Mutating a nanobody against a bacterial DUF427 domain-containing protein

The target is a bacterial DUF427 domain-containing protein, or possibly one domain of it: MKATWNDIVLAESDDTVVVEGNHYFPPESLNKDYFKKSEHRTTCPWKGKAHYYDLVDNGNRAEDSAWYYPDPSDEASELKDHVAFYTSQVEVTE

The starting binder is a nanobody (VHH) of 126 residues: QVQLVETGGGLVQPGGSLRLSCTASGFTSSDYFERWVRQAPGKGLEWLSGILSDGSYTTYADSVKGRFTISRDNAKNTLYLQMNSLQPDDTAVYFCAAIEFDREGPPIYRGYYEYWGQGTQVTVSS

The predicted pose of the binder on its target:
């Protein structure tokens, strides 16, 4: 799987986990230079509290366009630090 | 009204197998996370396994990984726990539980409710 934004490969991995129709990319597969931590938070009733990234490249910015679970529930422990993207802003392809 | 009913508990010898069933009714959403939880005599609740209603995710506690298998038959609206290689430490009341939620889109959720079955006893005699 490959996540692309503004012709930039943000992440690429064969080891994504699919949950609720989203591909969760391993943290080691991220092109970290394009990710900035956001203070935005939401809560999933079974996964826990989601943290967000902004995507940033020169003058381009996509706010809160990626999320991850740094402290997931036990039931979602396999997703720890894995990153998923809003497909309205980020292209996720094979 | 959501109801969860466990069946399939009983007495089994060490090394044996059992399959637990949990028949669900009354869900109003297509989005729910179902799980198996047990309580051994004199102990707290121990989470064992979970499955997401869309089939995209299953998970296991380390204590049961490789021995227990969660599955679902959507046509029967029934959750299963296949338990193999049972040992005396597996003696407990086994509960089916579910979180039913309204999903606007992950990671955004509008609300949720939690439901529990009454439990079924599993006894592994040495």
């Amino acid at each position: 799987m490959k996540a692309t934004w503004n012709d930039i490969v943000l992440a690429e991995s064969d080891d994504t986990v699919v949950v609720e129709g989203n591909h969760y990319f391993p943290p080691e597969s991220l092109n970290k230079d394009y990710f900035k931590k956001s203070e935005h938070r939401t809560t999933c009733p079974w996964k826990g509290k989601a943290h967000y990234y902004d995507l940033v490249d020169n003058g381009n910015r996509a706010e809160d366009s990626a999320w991850y679970y740094p402290d997931p529930s036990d039931e979602a422990s396999e997703l720890k630090d894995h990153v998923a993207f809003y497909t309205s802003q980020v292209e996720v392809t094979e | 009204q959501v109801q969860l009913v466990e069946t399939g508990g009983g007495l089994v010898q060490p090394g044996g197998s059992l399959r637990l069933s949990c028949t669900a009714s009354g869900f109003t959403s297509s989005d729910y996370f179902e799980r198996w939880v047990r309580q051994a005599p004199g102990k707290g609740l121990e989470w064992l396994s979970g499955i997401l209603s869309d089939g995209s995710y299953t998970t296991y506690a380390d204590s049961v990984k490789g021995r227990f298998t969660i599955s679902r038959d959507n046509a029967k609206n029934t959750l299963y726990l296949q338990m193999n290689s049972l040992q005396p430490d597996d003696t407990a009341v086994y509960f089916c539980a579910a979180i039913e939620f309204d999903r606007e889109g992950p990671p955004i959720y509008r609300g949720y409710y939690e439901y529990w079955g009454q439990g079924t006893q599993v006894t592994v005699s040495s």

Much of the site lies on target loops. Pro45 and Trp46 offer rings to pack against, Glu20 and Glu75 are acidic, and Tyr52, Trp67 and Tyr86 form an aromatic patch. All three of the nanobody's binding loops, CDR1 to CDR3, reach the site. Residues are numbered sequentially along each chain, not by an antibody scheme.

The structures and binding changes described here are computed, not measured at the bench. Each variant makes one mutation in the running best, which is at first the starting nanobody.

Q: Might the R35Y variant be expected to bind the target more poorly?

A: Yes, far poorer binding is expected. The nanobody's Arg35, in CDR1, forms a salt bridge with target Glu75, and with tyrosine there the complex cannot be reliably placed. A neutral ring cannot balance the glutamate's charge, which plausibly explains the loss. Arg35 stays.

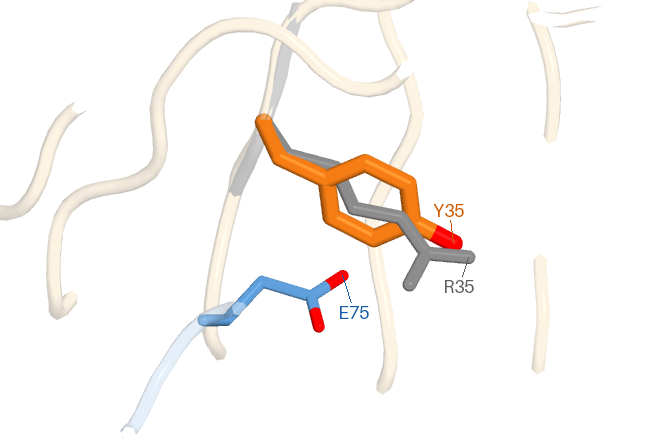
R35Y laid onto the earlier design's pose, with the old side chain gray, the new one orange and target Glu75 blue. These views use one predicted model apiece and draw its polar contacts as dashes; the text goes by what most predictions agree on, which may be fewer bonds.

Q: What's the likely effect of F33W?

A: Likely a gain in binding. In CDR1, Phe33 rests against target Trp46 and Glu75. Tryptophan keeps that packing and adds a hydrogen bond to Glu75, since its ring has an NH donor that phenylalanine lacks. This seems to outweigh losses in CDR2, where Ser56 and Tyr57 give up hydrogen bonds to the target backbone and Tyr57 leaves target Val17. The variant becomes the running best.

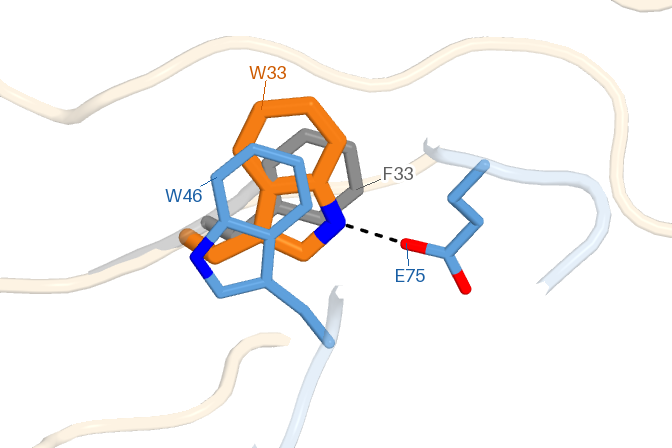
F33W beside target Trp46 and Glu75.

Q: If F101Y were the only difference from the running best, would binding remain the same?

A: No, it is predicted to increase. Phe101 in CDR3 lies against target Trp46. Tyrosine packs against both Pro45 and Trp46 of the target and hydrogen bonds to its Glu20 and Trp46. The added hydroxyl apparently finds polar partners at the edge of a hydrophobic contact. F101Y is carried forward with F33W.

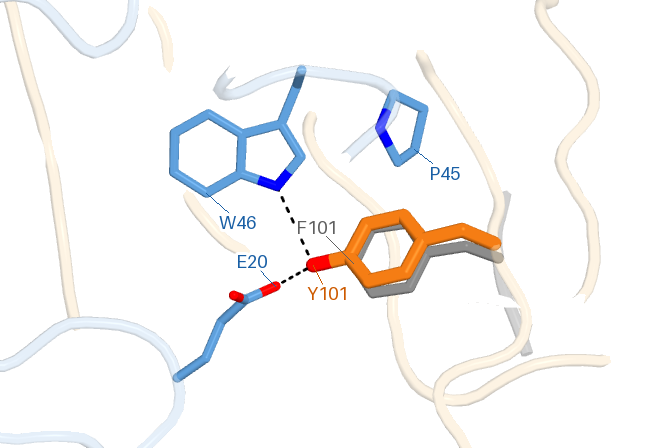
F101Y with target Glu20, Pro45 and Trp46.

Q: Might R103L be expected to weaken binding?

A: No; predicted binding is similar. Arg103 in CDR3 leans on target Glu20 and hydrogen bonds to its backbone, while leucine makes no lasting contact. Framework Trp47 gains a contact with target Asp74, so either that compensates or the arginine contributes little. The mutation is not kept.

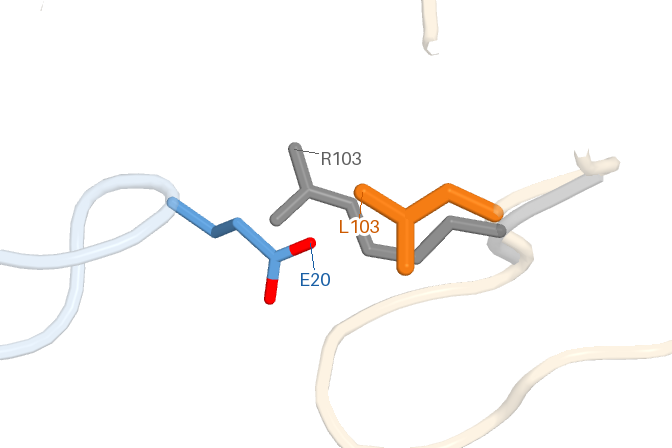
R103L near target Glu20.

Q: What is R110T likely to do?

A: Likely nothing much to predicted binding. Neither arginine nor threonine at this CDR3 position holds a contact with the target, so the change in size and charge presumably goes unfelt. The running best is unchanged.

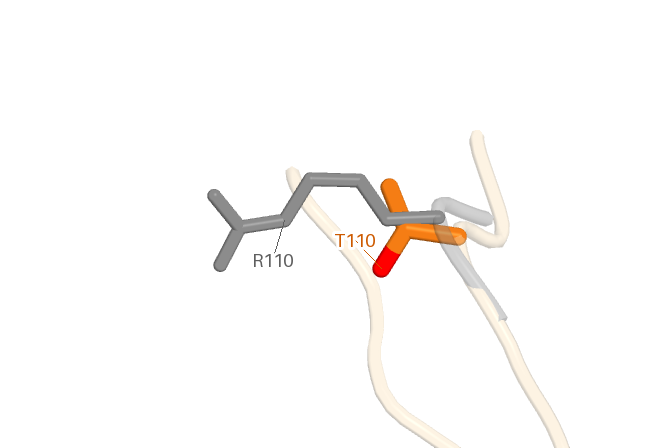
R110T, with no target residue close enough to draw.

Q: With I99T as the only difference, would binding remain the same?

A: No, it is predicted to decrease. Ile99 in CDR3 spans target Pro45 and Trp46, but threonine reaches only Pro45. The smaller, more polar side chain is probably a poorer cover for these rings. Ile99 stays.

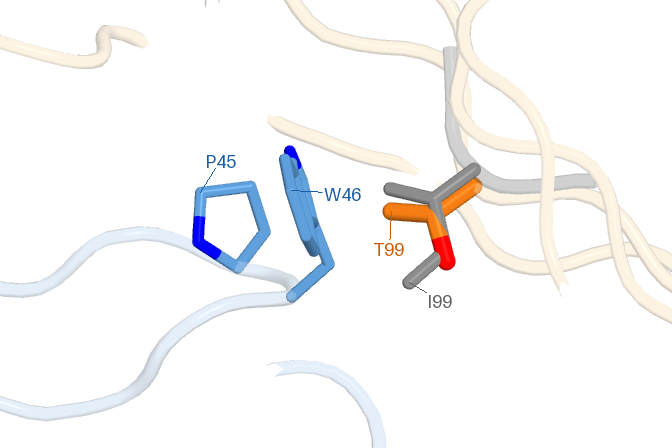
I99T beside target Pro45 and Trp46.

Q: Might the Y109R variant bind more poorly?

A: Yes, poorer binding is expected. Tyr109 in CDR3 hydrogen bonds to target Glu20 and Lys47 and sits against target Cys44 and Pro45. Arginine settles on nothing, and the nanobody's Tyr101 also loses touch with Pro45. A hydroxyl can serve both an acid and a base, whereas arginine may be repelled by the lysine. Tyr109 is retained.

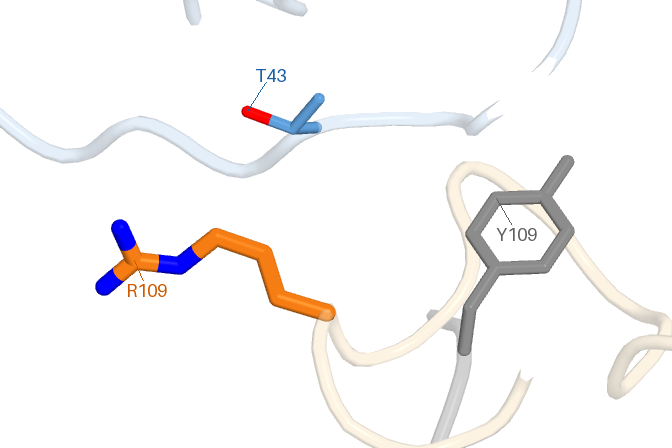
Y109R near target Thr43, with the old binder laid onto the new pose.

Q: What's the likely effect of Y112R?

A: Likely no real change. Tyr112 in CDR3 touches target Pro45, and arginine has no stable contact. The hydrogen bond from the nanobody's Tyr109 to target Lys47 also disappears, suggesting that neither interaction is essential. The mutation is set aside.

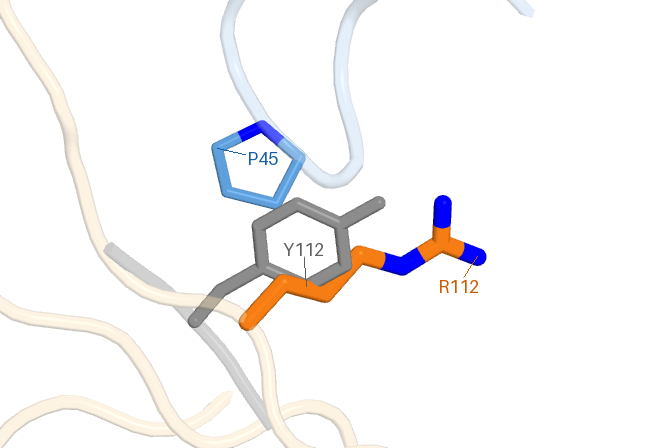
Y112R near target Pro45.

Q: If P107V were the only change, would binding stay the same?

A: No, an increase is predicted. Pro107 in CDR3 meets target Tyr52, Trp67 and Tyr86, and valine keeps only Trp67 and Tyr86. Its neighbours gain, however: nanobody Pro106 adds a backbone hydrogen bond to target Asn22 and packing against Tyr86, while nanobody Ile108 reaches target Thr42. Removing a proline's backbone constraint may let the loop seat better. P107V joins the running best.

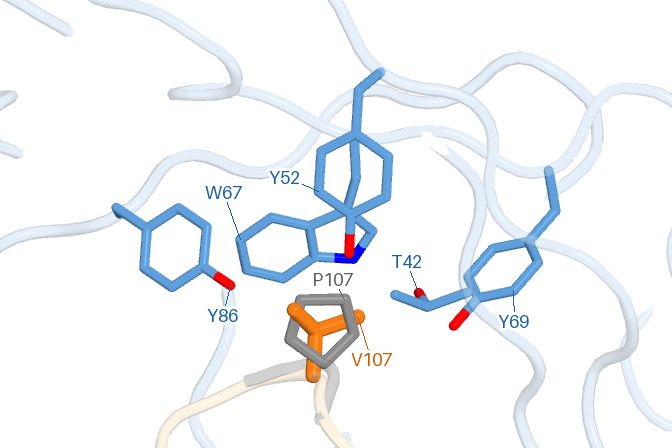
P107V among target Thr42, Tyr52, Trp67, Tyr69 and Tyr86.

Q: Might the reversion W33F be expected to bind more poorly?

A: Yes, weaker binding is expected. Phenylalanine in CDR1 still packs against target Trp46 and Glu75 but lacks tryptophan's hydrogen bond to Glu75. In CDR2, Tyr57 trades its bond to target Glu78 for one to the Glu75 backbone, and Thr59 touches Glu75. The preference for tryptophan thus holds after the CDR3 mutations, and Trp33 stays.

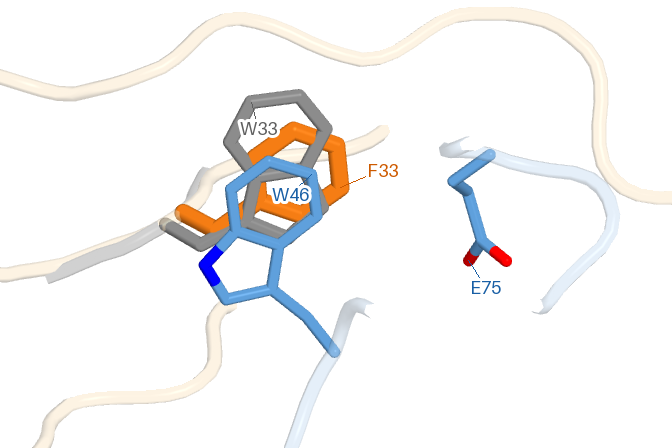
W33F beside target Trp46 and Glu75.

Q: What's the likely effect of the reversion Y101F?

A: Likely a loss in binding. Without its hydroxyl, this CDR3 residue no longer hydrogen bonds to target Glu20 and Trp46, and it packs against Trp46 alone. Further along the loop, Pro106, Val107 and Tyr109 lose contacts with target Asn22, Tyr86 and Glu20, respectively. The hydroxyl may therefore help position the whole loop. Tyr101 stays.

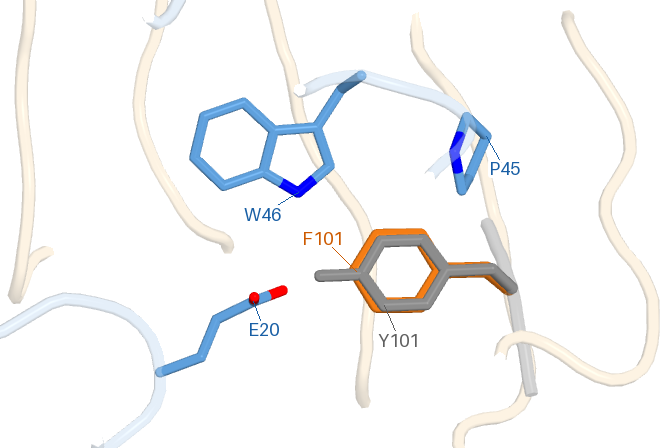
Y101F with target Glu20, Pro45 and Trp46.

Q: If P106G were the only difference from the running best, would binding remain the same?

A: No, it is predicted to fall sharply. Pro106 in CDR3 rests on target Trp67 and Tyr86, with its backbone bonded to target Asn22. Glycine merely grazes target Cys44, Lys47 and Tyr69. The nanobody's Val107, Ile108 and Tyr109 all lose some packing, although its Tyr101 gains some against target Glu20. Glycine probably leaves the aromatic patch uncovered and the loop too flexible. Pro106 is retained.

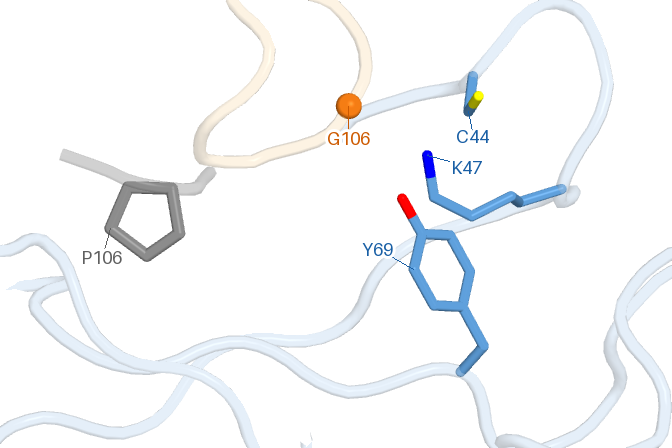
P106G with target Cys44, Lys47 and Tyr69, the old binder laid onto the new pose.

Q: Might R35G be expected to weaken binding?

A: Yes, much weaker binding is expected. Glycine removes the CDR1 salt bridge to target Glu75, and again no dependable pose emerges. Since a bulky residue and a tiny one fare alike, the missing arginine and its charge are a likelier cause than crowding. Arg35 stays.

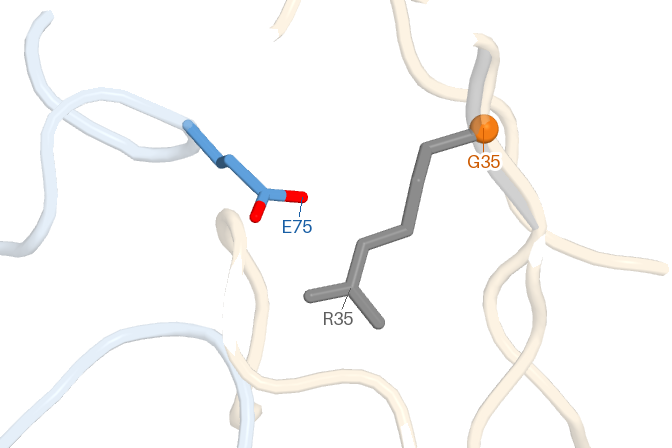
R35G near target Glu75, with the variant laid onto the earlier design's pose.

Q: What is Y101L likely to do?

A: It lowers predicted binding. Leucine in CDR3 keeps the contact with target Pro45 but loses tyrosine's hydrogen bonds and its packing against target Trp46. The nanobody's Leu52 also leaves Trp46, and its Pro106 loses the bond to target Asn22. Nanobody Arg103 swaps a bond to the backbone of target Glu20 for a salt bridge, which apparently cannot compensate. The running best stands.

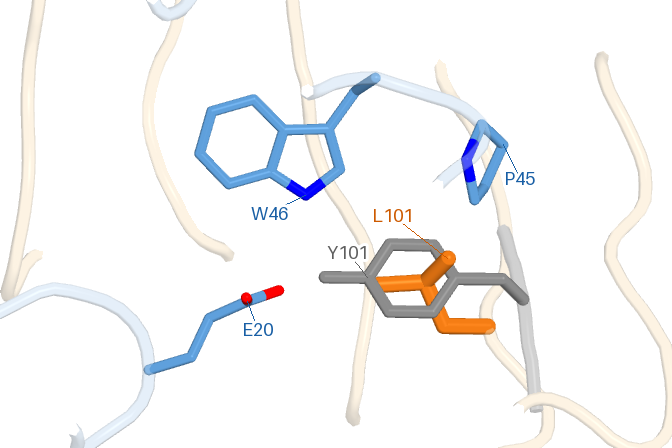
Y101L with target Glu20, Pro45 and Trp46.

Q: With V107L as the only change, would binding stay the same?

A: No, a decrease is predicted. Valine in CDR3 contacts target Trp67 and Tyr86, whereas leucine contacts Trp67 and Tyr52. The nanobody's Ile108 parts from target Thr42, and its Tyr109 from target Glu20. Proline and leucine both reach Tyr52 and both trail valine, so a compact side chain that lets its neighbours settle seems to matter more than reach. Val107 stays.

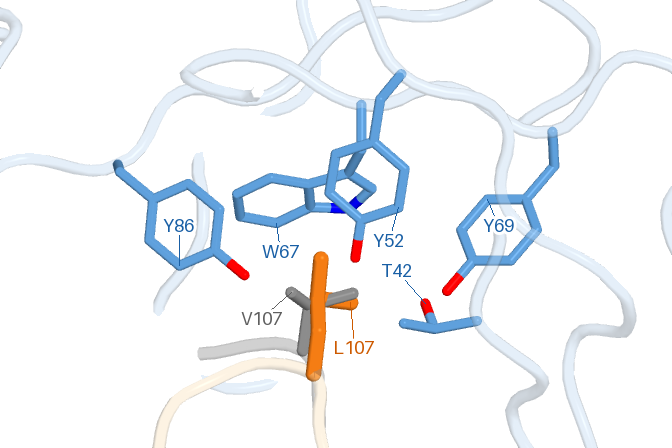
V107L among target Thr42, Tyr52, Trp67, Tyr69 and Tyr86.

Q: Might the Y101V variant bind more poorly?

A: Yes, far poorer binding is expected. Valine touches only target Pro45, giving up tyrosine's hold on target Glu20 and Trp46. Elsewhere in CDR3, Arg103 and Pro106 lose hydrogen bonds and Tyr109 loses packing against Glu20. Leucine makes the same direct contact at less cost, so that contact does not explain the size of this drop, though valine's shorter side chain may leave a larger gap. Tyr101 is retained.

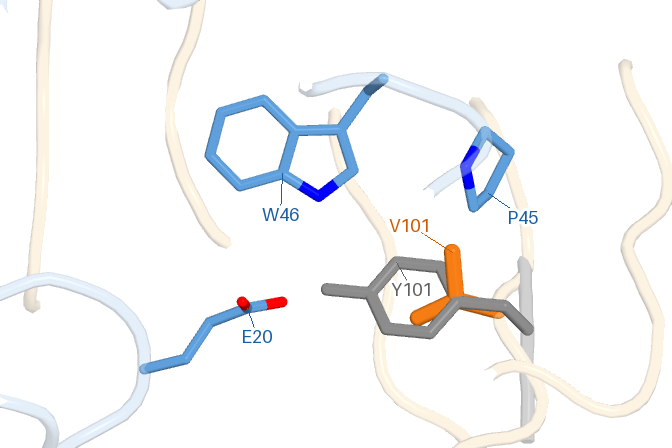
Y101V with target Glu20, Pro45 and Trp46.

Q: What's the likely effect of W33K?

A: Likely a large loss in binding. Lysine in CDR1 still touches target Trp46, but despite its positive charge it does not take over tryptophan's contacts with target Glu75. The nanobody shifts on the target, and its Ile99 comes away from Trp46. A broad ring here appears to help set the orientation. Trp33 stays.

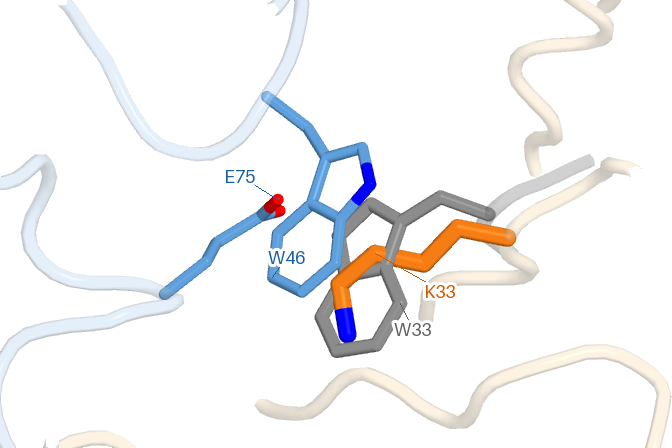
W33K with target Trp46 and Glu75.

Q: If P106Q were the only difference from the running best, would binding remain the same?

A: Yes, it is predicted to stay about the same. Like proline, glutamine at this CDR3 position lies against target Trp67 and Tyr86 and keeps the backbone bond to target Asn22. It adds hydrogen bonds to target Asn22 and Thr87 and to the backbone of Phe85 and Thr87, while nanobody Ile108 leaves target Thr42. The new bonds may only repay that loss and the cost of ordering and dehydrating a flexible polar side chain. The mutation is not kept.

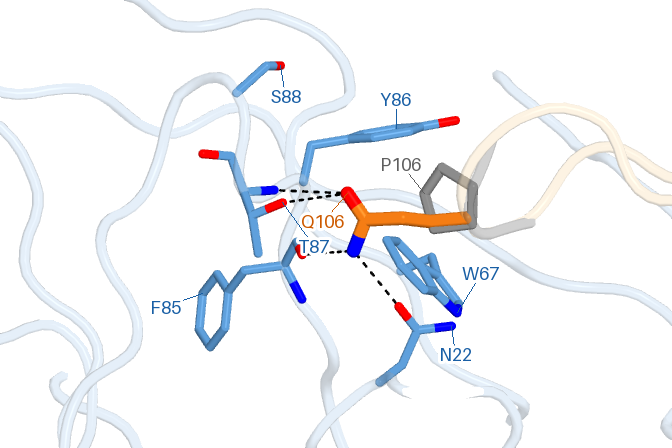
P106Q among target Asn22, Trp67, Phe85, Tyr86, Thr87 and Ser88.

The best design overall carries F33W, F101Y and P107V: QVQLVETGGGLVQPGGSLRLSCTASGFTSSDYWERWVRQAPGKGLEWLSGILSDGSYTTYADSVKGRFTISRDNAKNTLYLQMNSLQPDDTAVYFCAAIEYDREGPVIYRGYYEYWGQGTQVTVSS

It is predicted to bind far better than the starting nanobody, and confidence in its modelled interface is moderate.

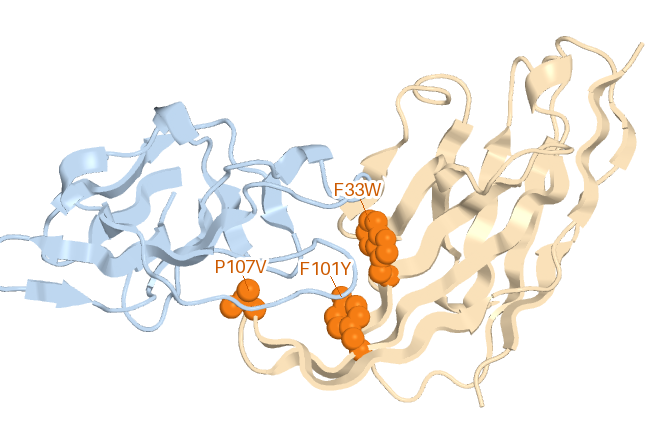
The whole final complex, with the target pale blue, the nanobody pale orange and the side chains changed by F33W, F101Y and P107V as orange spheres.

The predictions favor a binder that covers target Pro45 and Trp46 with large nonpolar surfaces while giving target Glu20 and Glu75 polar partners. On the nanobody, that means arginine at 35 for the salt bridge and hydrophobic isoleucine at 99, together with rings that can also hydrogen bond: tryptophan at 33 and tyrosine at 101 and 109. Over target Trp67 and Tyr86, they favor proline or glutamine at nanobody position 106 and compact valine at 107.

Nanobody positions 103, 110 and 112 each tolerate the one substitution tried. The predictions argue against removing the arginine at 35, putting plain hydrophobic or flexible charged side chains in place of the hydrogen-bonding rings, and using threonine at 99, glycine at 106 or leucine at 107.